Designing a minibinder against nicotinate-nucleotide adenylyltransferase

The starting design is a helical minibinder of 65 residues with no reliably predicted way of sitting on its target, nicotinate-nucleotide adenylyltransferase from Alteromonadaceae. All structures and binding effects here are computed, not measured in a laboratory.

Target sequence: MSILKILIRKVFNMKVAVFGSAFNPPTKGHADAIESILAHANHYERVVLIPSFCHAFAKNMIDYSHRVAMLNAFVSDLQDDRIHALPVEHLISDGESPVYTYDVLSYLHNTQFSGDQLTFVIGPDNKANWPKFYKAQEIEEKWHVLVVPERQSIRSTMVREALAEGNAATSLITPSVADYINRHNLYA

Starting design: MTAREKAMEFFLSYADEVLKKPVKLDEKVYKKLKKELREKYGVEFDEFVEFQFNMAFRLLAKLLQ

Modelled complex:
Amino acid sequence: MSILKILIRKVFNMKVAVFGSAFNPPTKGHADAIESILAHANHYERVVLIPSFCHAFAKNMIDYSHRVAMLNAFVSDLQDDRIHALPVEHLISDGESPVYTYDVLSYLHNTQFSGDQLTFVIGPDNKANWPKFYKAQEIEEKWHVLVVPERQSIRSTMVREALAEGNAATSLITPSVADYINRHNLYA
Amino acid sequence: MTAREKAMEFFLSYADEVLKKPVKLDEKVYKKLKKELREKYGVEFDEFVEFQFNMAFRLLAKLLQ
Repeated sequence: MSILKILIRKVFNMKVAVFGSAFNPPTKGHADAIESILAHANHYERVVLIPSFCHAFAKNMIDYSHRVAMLNAFVSDLQDDRIHALPVEHLISDGESPVYTYDVLSYLHNTQFSGDQLTFVIGPDNKANWPKFYKAQEIEEKWHVLVVPERQSIRSTMVREALAEGNAATSLITPSVADYINRHNLYA
Repeated sequence: MTAREKAMEFFLSYADEVLKKPVKLDEKVYKKLKKELREKYGVEFDEFVEFQFNMAFRLLAKLLQ
């Protein structure tokens, strides 16, 4: 490929939204947030979903492998090629420290999305706490931040609580996630 | 294909043509290329695609000086 074509390709960088969550489990609330991102006037071309990685002290969280599997099922249910599950935090973790948003964005910038426009997505609650995020100012200088409204009050805690009480949660989650939870008897 | 991908592929092909048979890359040519992208290829120019296409055009024009 000629040097000119390489330079032209770099000019046409991609707009990528980065959405981090535990996805414990993924819910229709997450689906609504993703819909808001994709409807945004910036016309994001990709939404990457980053499941959080937790170590031995996260006793109330289902194993990472299950959350990744549920996230893949969730993405499949949404049937939109712009949406990708991207479980990378285990590659960043040193086993001792939390994986910070800055480290995730740096990893993506230095690997899969070099030259792309990264936007970190936060909800309304995190907007108020944003100045407390590790290197929040550097994130804003290097990348972008998008605040997405909470239009559907459907949270993972609601799903976990319903299932713990022996109640159905099918109205709160997508079909393949519900099937996975049932097959593996999760959150019982 | 996204609008960005369509614009990129169009411009890569156009760059090959101009390198073989150079033309003056002025505002008239710029408007003509945008019109062709919109009408023939269905590209919608949002703020980012517009900026990217303009930068690519200026890059090519500078290299042909």

Each candidate is made from the best design so far, the incumbent, and compared with it. Residues belong to the binder unless marked as the target's.

Problem. Arg4 in helix 1 and Leu59 in helix 3 have no dependable contacts. How is predicted binding affected by R4Y/L59N?

Solution. Negatively. The candidate also lacks a settled placement, so contacts cannot explain the decline.

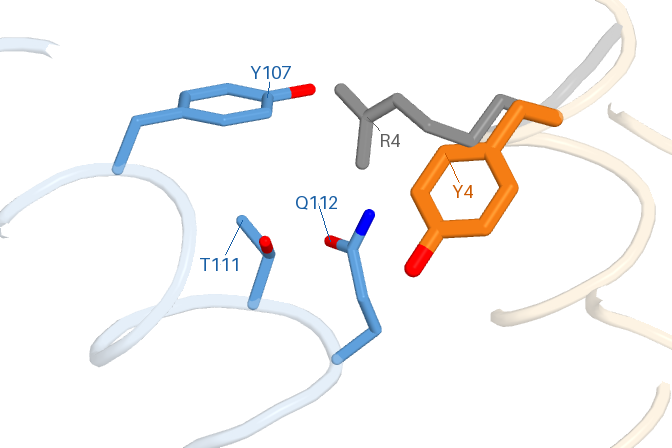
R4Y near target Tyr107, Thr111 and Gln112, with the old side chain gray, the new one orange and target residues blue. Here and below, any dashes link polar atoms that lie close in one sampled model; some don't hold up in repeat predictions, and the text doesn't count them.

Problem. Phe51 in helix 3 likewise has no assignable partner. Should F51Y be considered a downgrade?

Solution. No, it is predicted to be a lateral move. Tyr51 rests against target Arg46, but the starting design stays.

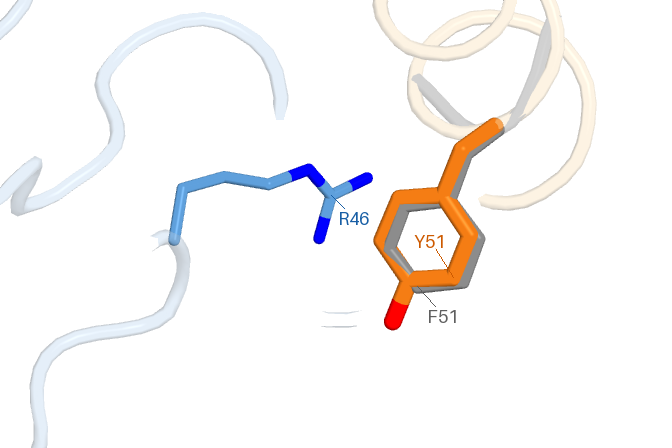
F51Y beside target Arg46.

Problem. R4K keeps the positive charge of the unplaced Arg4. Does predicted binding hold up?

Solution. Yes, and it improves. Lys4 forms a salt bridge with target Asp116, hydrogen-bonds to the backbone of target Gln112 and Ser114, and lies against target Phe12. Its compact amine probably fits this cluster of oxygens better than arginine's broad tip. This candidate becomes the incumbent.

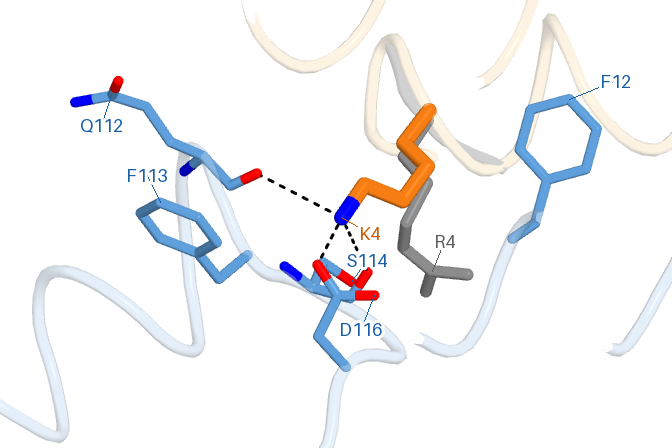
R4K among target Phe12, Gln112, Ser114 and Asp116.

Problem. Gln52 in helix 3 hydrogen-bonds to target Asp116 and the backbone of target Val11, and touches target Phe12 and Met14. Would Q52D strengthen the grip?

Solution. No, it weakens the modelled grip. Asp52 keeps target Phe12 and pairs with target Arg46, but both hydrogen bonds vanish, as does Lys4's bond to target Ser114. The shorter reach, and a negative charge near target Asp116, may be responsible.

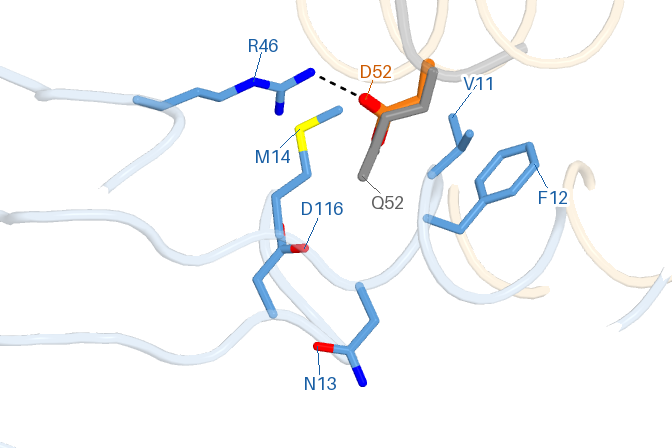
Q52D with target Val11, Phe12, Met14, Arg46 and Asp116.

Problem. Leu12 in helix 1 nestles against Lys5, Ile8 and Arg9 of a target helix. If built, would L12Y beat the incumbent?

Solution. Probably not; it is predicted to fall far short. The binder loses its defined placement, suggesting that the aromatic ring is too bulky here.

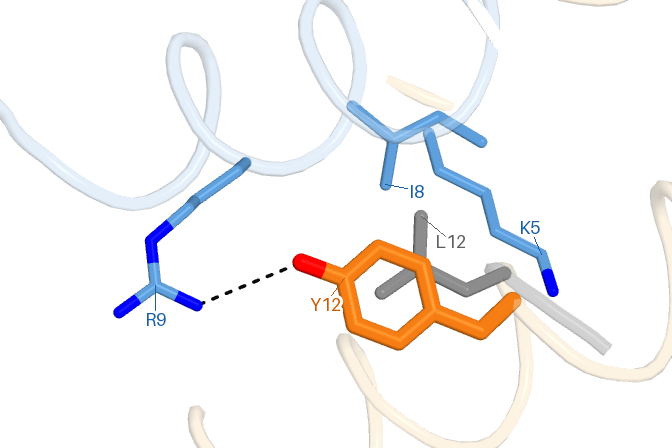
L12Y with target Lys5, Ile8 and Arg9.

Problem. Phe53 in helix 3 only grazes target Phe12. What does F53M do to predicted affinity?

Solution. It lowers it sharply, and no reliable arrangement remains. So slight a contact hardly explains this; the ring may support the binder's own fold.

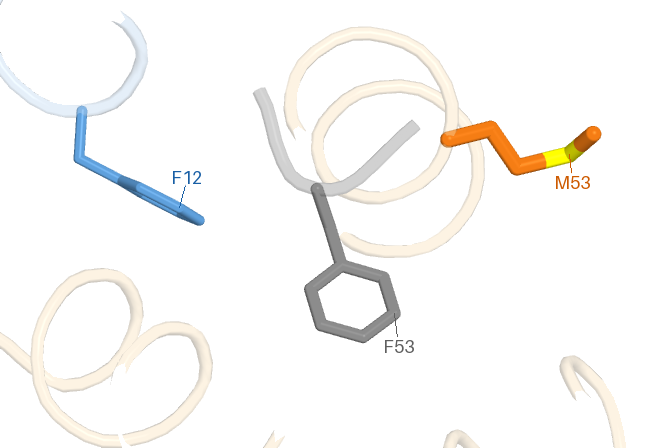
F53M near target Phe12.

Problem. Glu5 in helix 1 hydrogen-bonds to target Ser114. How is computed binding affected by E5R?

Solution. Negatively. Arg5 finds no lasting partner, while Phe48 and Met55 lose some packing. Reversing the charge next to Lys4 may shift how the binder sits.

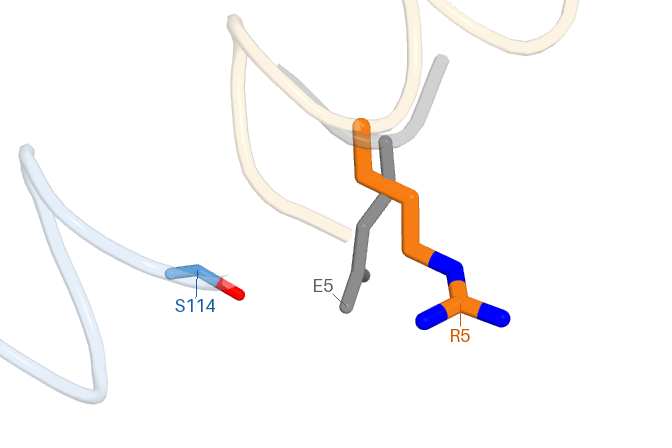
E5R near target Ser114.

Problem. Leu59 lies against target Leu7 and Ile8. Should L59F count as a downgrade?

Solution. Yes, a predicted downgrade. Phe59 keeps both partners and adds target Val11, but Met55 loses that residue and Gln52's backbone partner switches from target Val11 to Phe12. The larger ring seems to displace its neighbours.

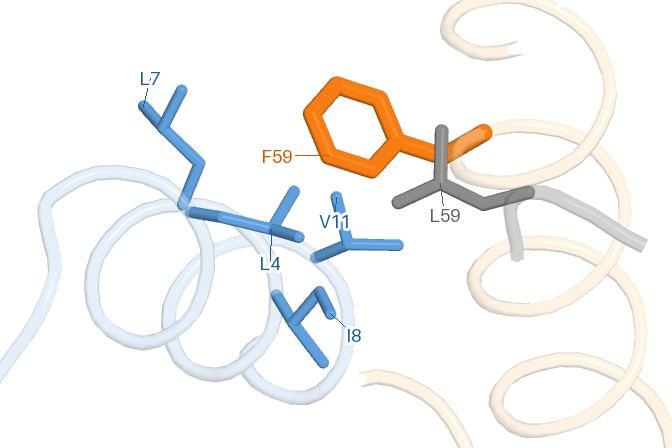
L59F with target Leu4, Leu7, Ile8 and Val11.

Problem. In helix 1, Met8 touches target Arg9 and Phe12, and Leu12 touches target Lys5, Ile8 and Arg9. Does binding survive M8K/L12D intact?

Solution. No, predicted binding weakens greatly, and the placement becomes uncertain. Burying a new charge could be costly, but this pair alone cannot show which substitution matters.

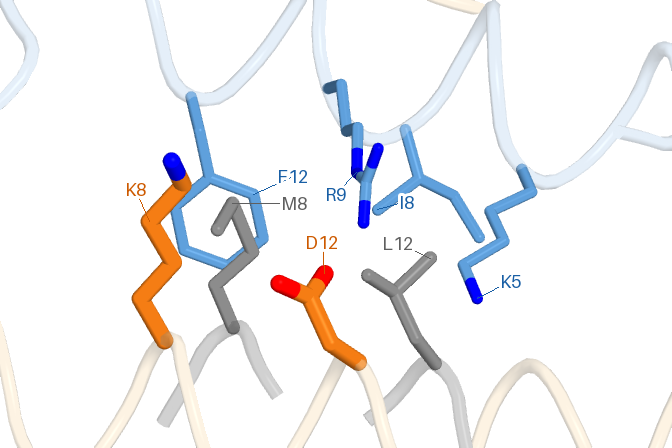
M8K/L12D with target Lys5, Ile8, Arg9 and Phe12.

Problem. Would M8K alone, at that contact with target Arg9 and Phe12, strengthen the grip?

Solution. Yes, it strengthens predicted binding and is carried forward. Lys8 still meets target Phe12, presumably through its hydrocarbon stem, but sits near the like charge of target Arg9, so the contacts leave the gain unexplained. The result points to L12D as the problem in the previous pair.

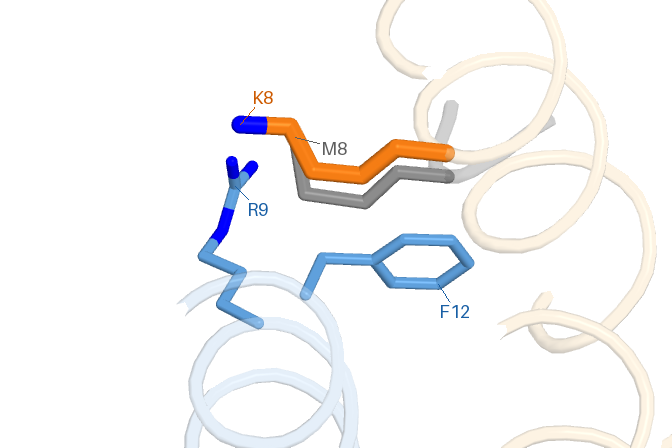
M8K beside target Arg9 and Phe12.

Problem. Ala7 in helix 1 brushes target Phe12, while Gln52 links target Val11, Phe12, Met14 and Asp116. If built, would A7V/Q52N beat the incumbent?

Solution. Probably not; they are expected to be even, and the incumbent stays. Both new residues touch target Phe12, but Gln52's hydrogen bonds are gone. Added packing, including Ala15 and Leu64 against target Leu4, may offset that loss.

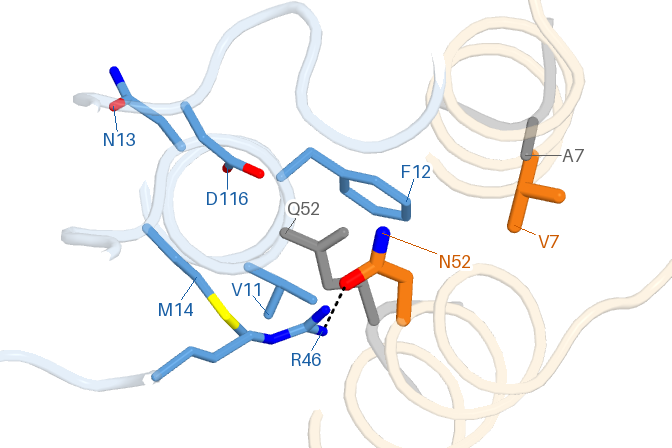
A7V/Q52N with target Val11, Phe12, Met14 and Asp116.

Problem. Lys4 bonds to the target loop at Gln112, Ser114 and Asp116. What does K4Y do to affinity?

Solution. It lowers predicted affinity steeply, leaving no trustworthy placement. Tyrosine cannot make the salt bridge and probably fits poorly where the small amine sits.

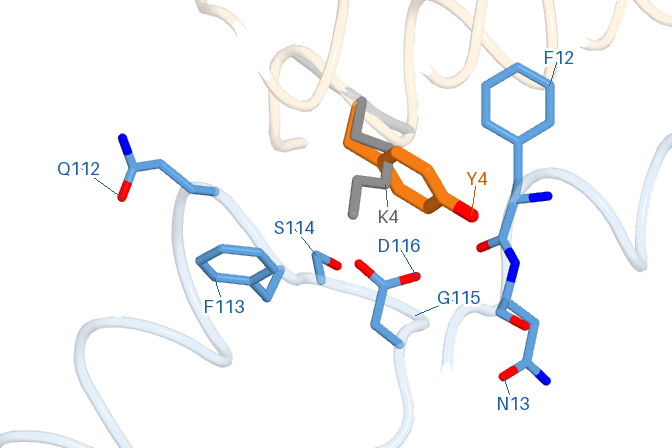
K4Y among target Phe12, Gln112, Ser114 and Asp116.

Problem. Ala7 scarcely reaches target Phe12, and Lys8 rests on that ring near target Arg9. How is predicted binding affected by A7G/K8I?

Solution. Positively, by a large margin, and both substitutions are kept. Ile8 packs against target Phe12, while Gly7 has no steady partner. Thr2, Lys4 and Val49 gain packing against target Asn110, Ser114 and Gln112, respectively, although Glu5 loses its hydrogen bond. Relief of charge repulsion and a closer approach may both help, but neither substitution is tested alone.

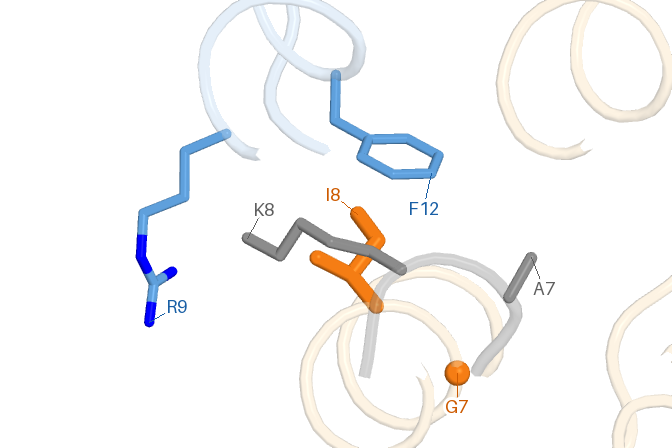
A7G/K8I beside target Arg9 and Phe12.

Problem. Leu19 in helix 1 touches target Leu4, and Asp46 in a loop touches target Gln112. Is L19M/D46T a downgrade?

Solution. Yes, a severe predicted downgrade, with no dependable placement. Either leucine's branched shape or aspartate's role just before helix 3 could matter; the pair does not separate them.

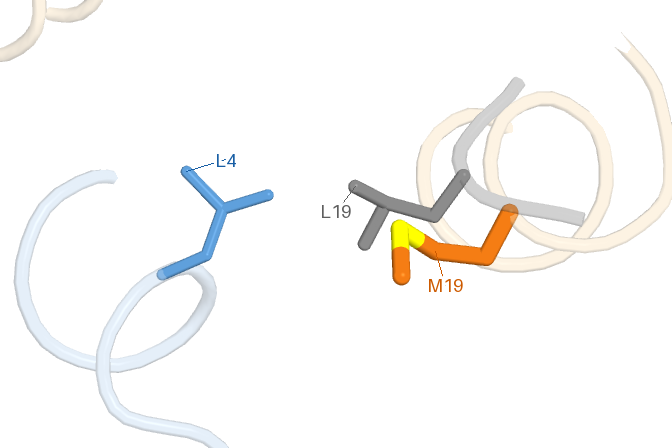
L19M near target Leu4.

Problem. Phe48 in helix 3 sits among target Arg46, Val48, His84, Leu86 and Phe113. Does binding survive F48K intact?

Solution. No, modelled binding weakens greatly. Lys48 gains a salt bridge with target Asp116 and a hydrogen bond to the backbone of target Gln112, but leaves target Val48, His84 and Leu86. New polar bonds apparently cannot replace a ring filling this largely nonpolar patch.

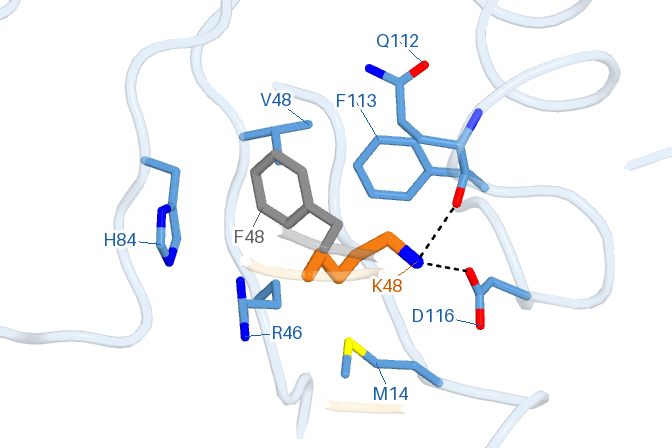
F48K with target Arg46, Val48, His84, Gln112, Phe113 and Asp116.

The best design overall is the A7G/K8I candidate. It carries R4K/A7G/M8I relative to the start, has a confidently modelled interface and is predicted to bind far better.

Final design: MTAKEKGIEFFLSYADEVLKKPVKLDEKVYKKLKKELREKYGVEFDEFVEFQFNMAFRLLAKLLQ

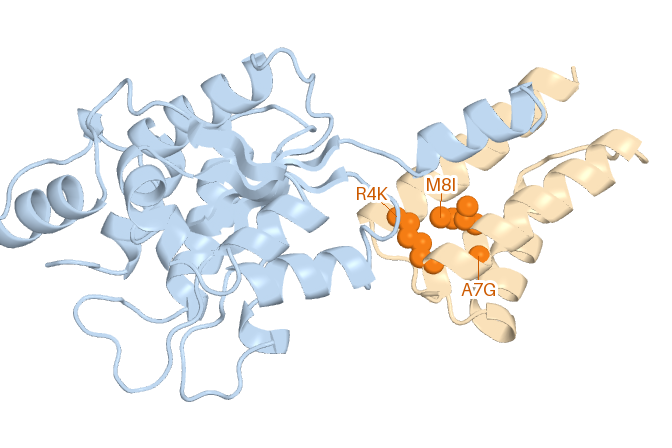
The final complex, with the target pale blue, the binder pale orange and side chains that differ from the start as orange spheres.

The predictions favor a binder that covers the target helix from Leu4 to Phe12 with nonpolar side chains and ties down the target loop from Gln112 to Asp116 with polar ones. Along the helix, they favor leucines at binder positions 12 and 59, and Ile8 together with Gly7. Leu19 extends this surface, and Glu9 and Asp16 flank it with salt bridges to target Arg9 and Lys5. At the loop, they favor lysine at position 4, glutamate at 5 and a neutral amide at 52. Phenylalanine is preferred at 48, against the target's strands, and at 53.

They disfavor aromatic rings at 4, 12 and 59, aspartate at 52 and probably 12, positive charge at 5 or 48, methionine at 53, and the L19M/D46T pair. An added contact or salt bridge is no guarantee of better predicted binding when it disturbs existing packing.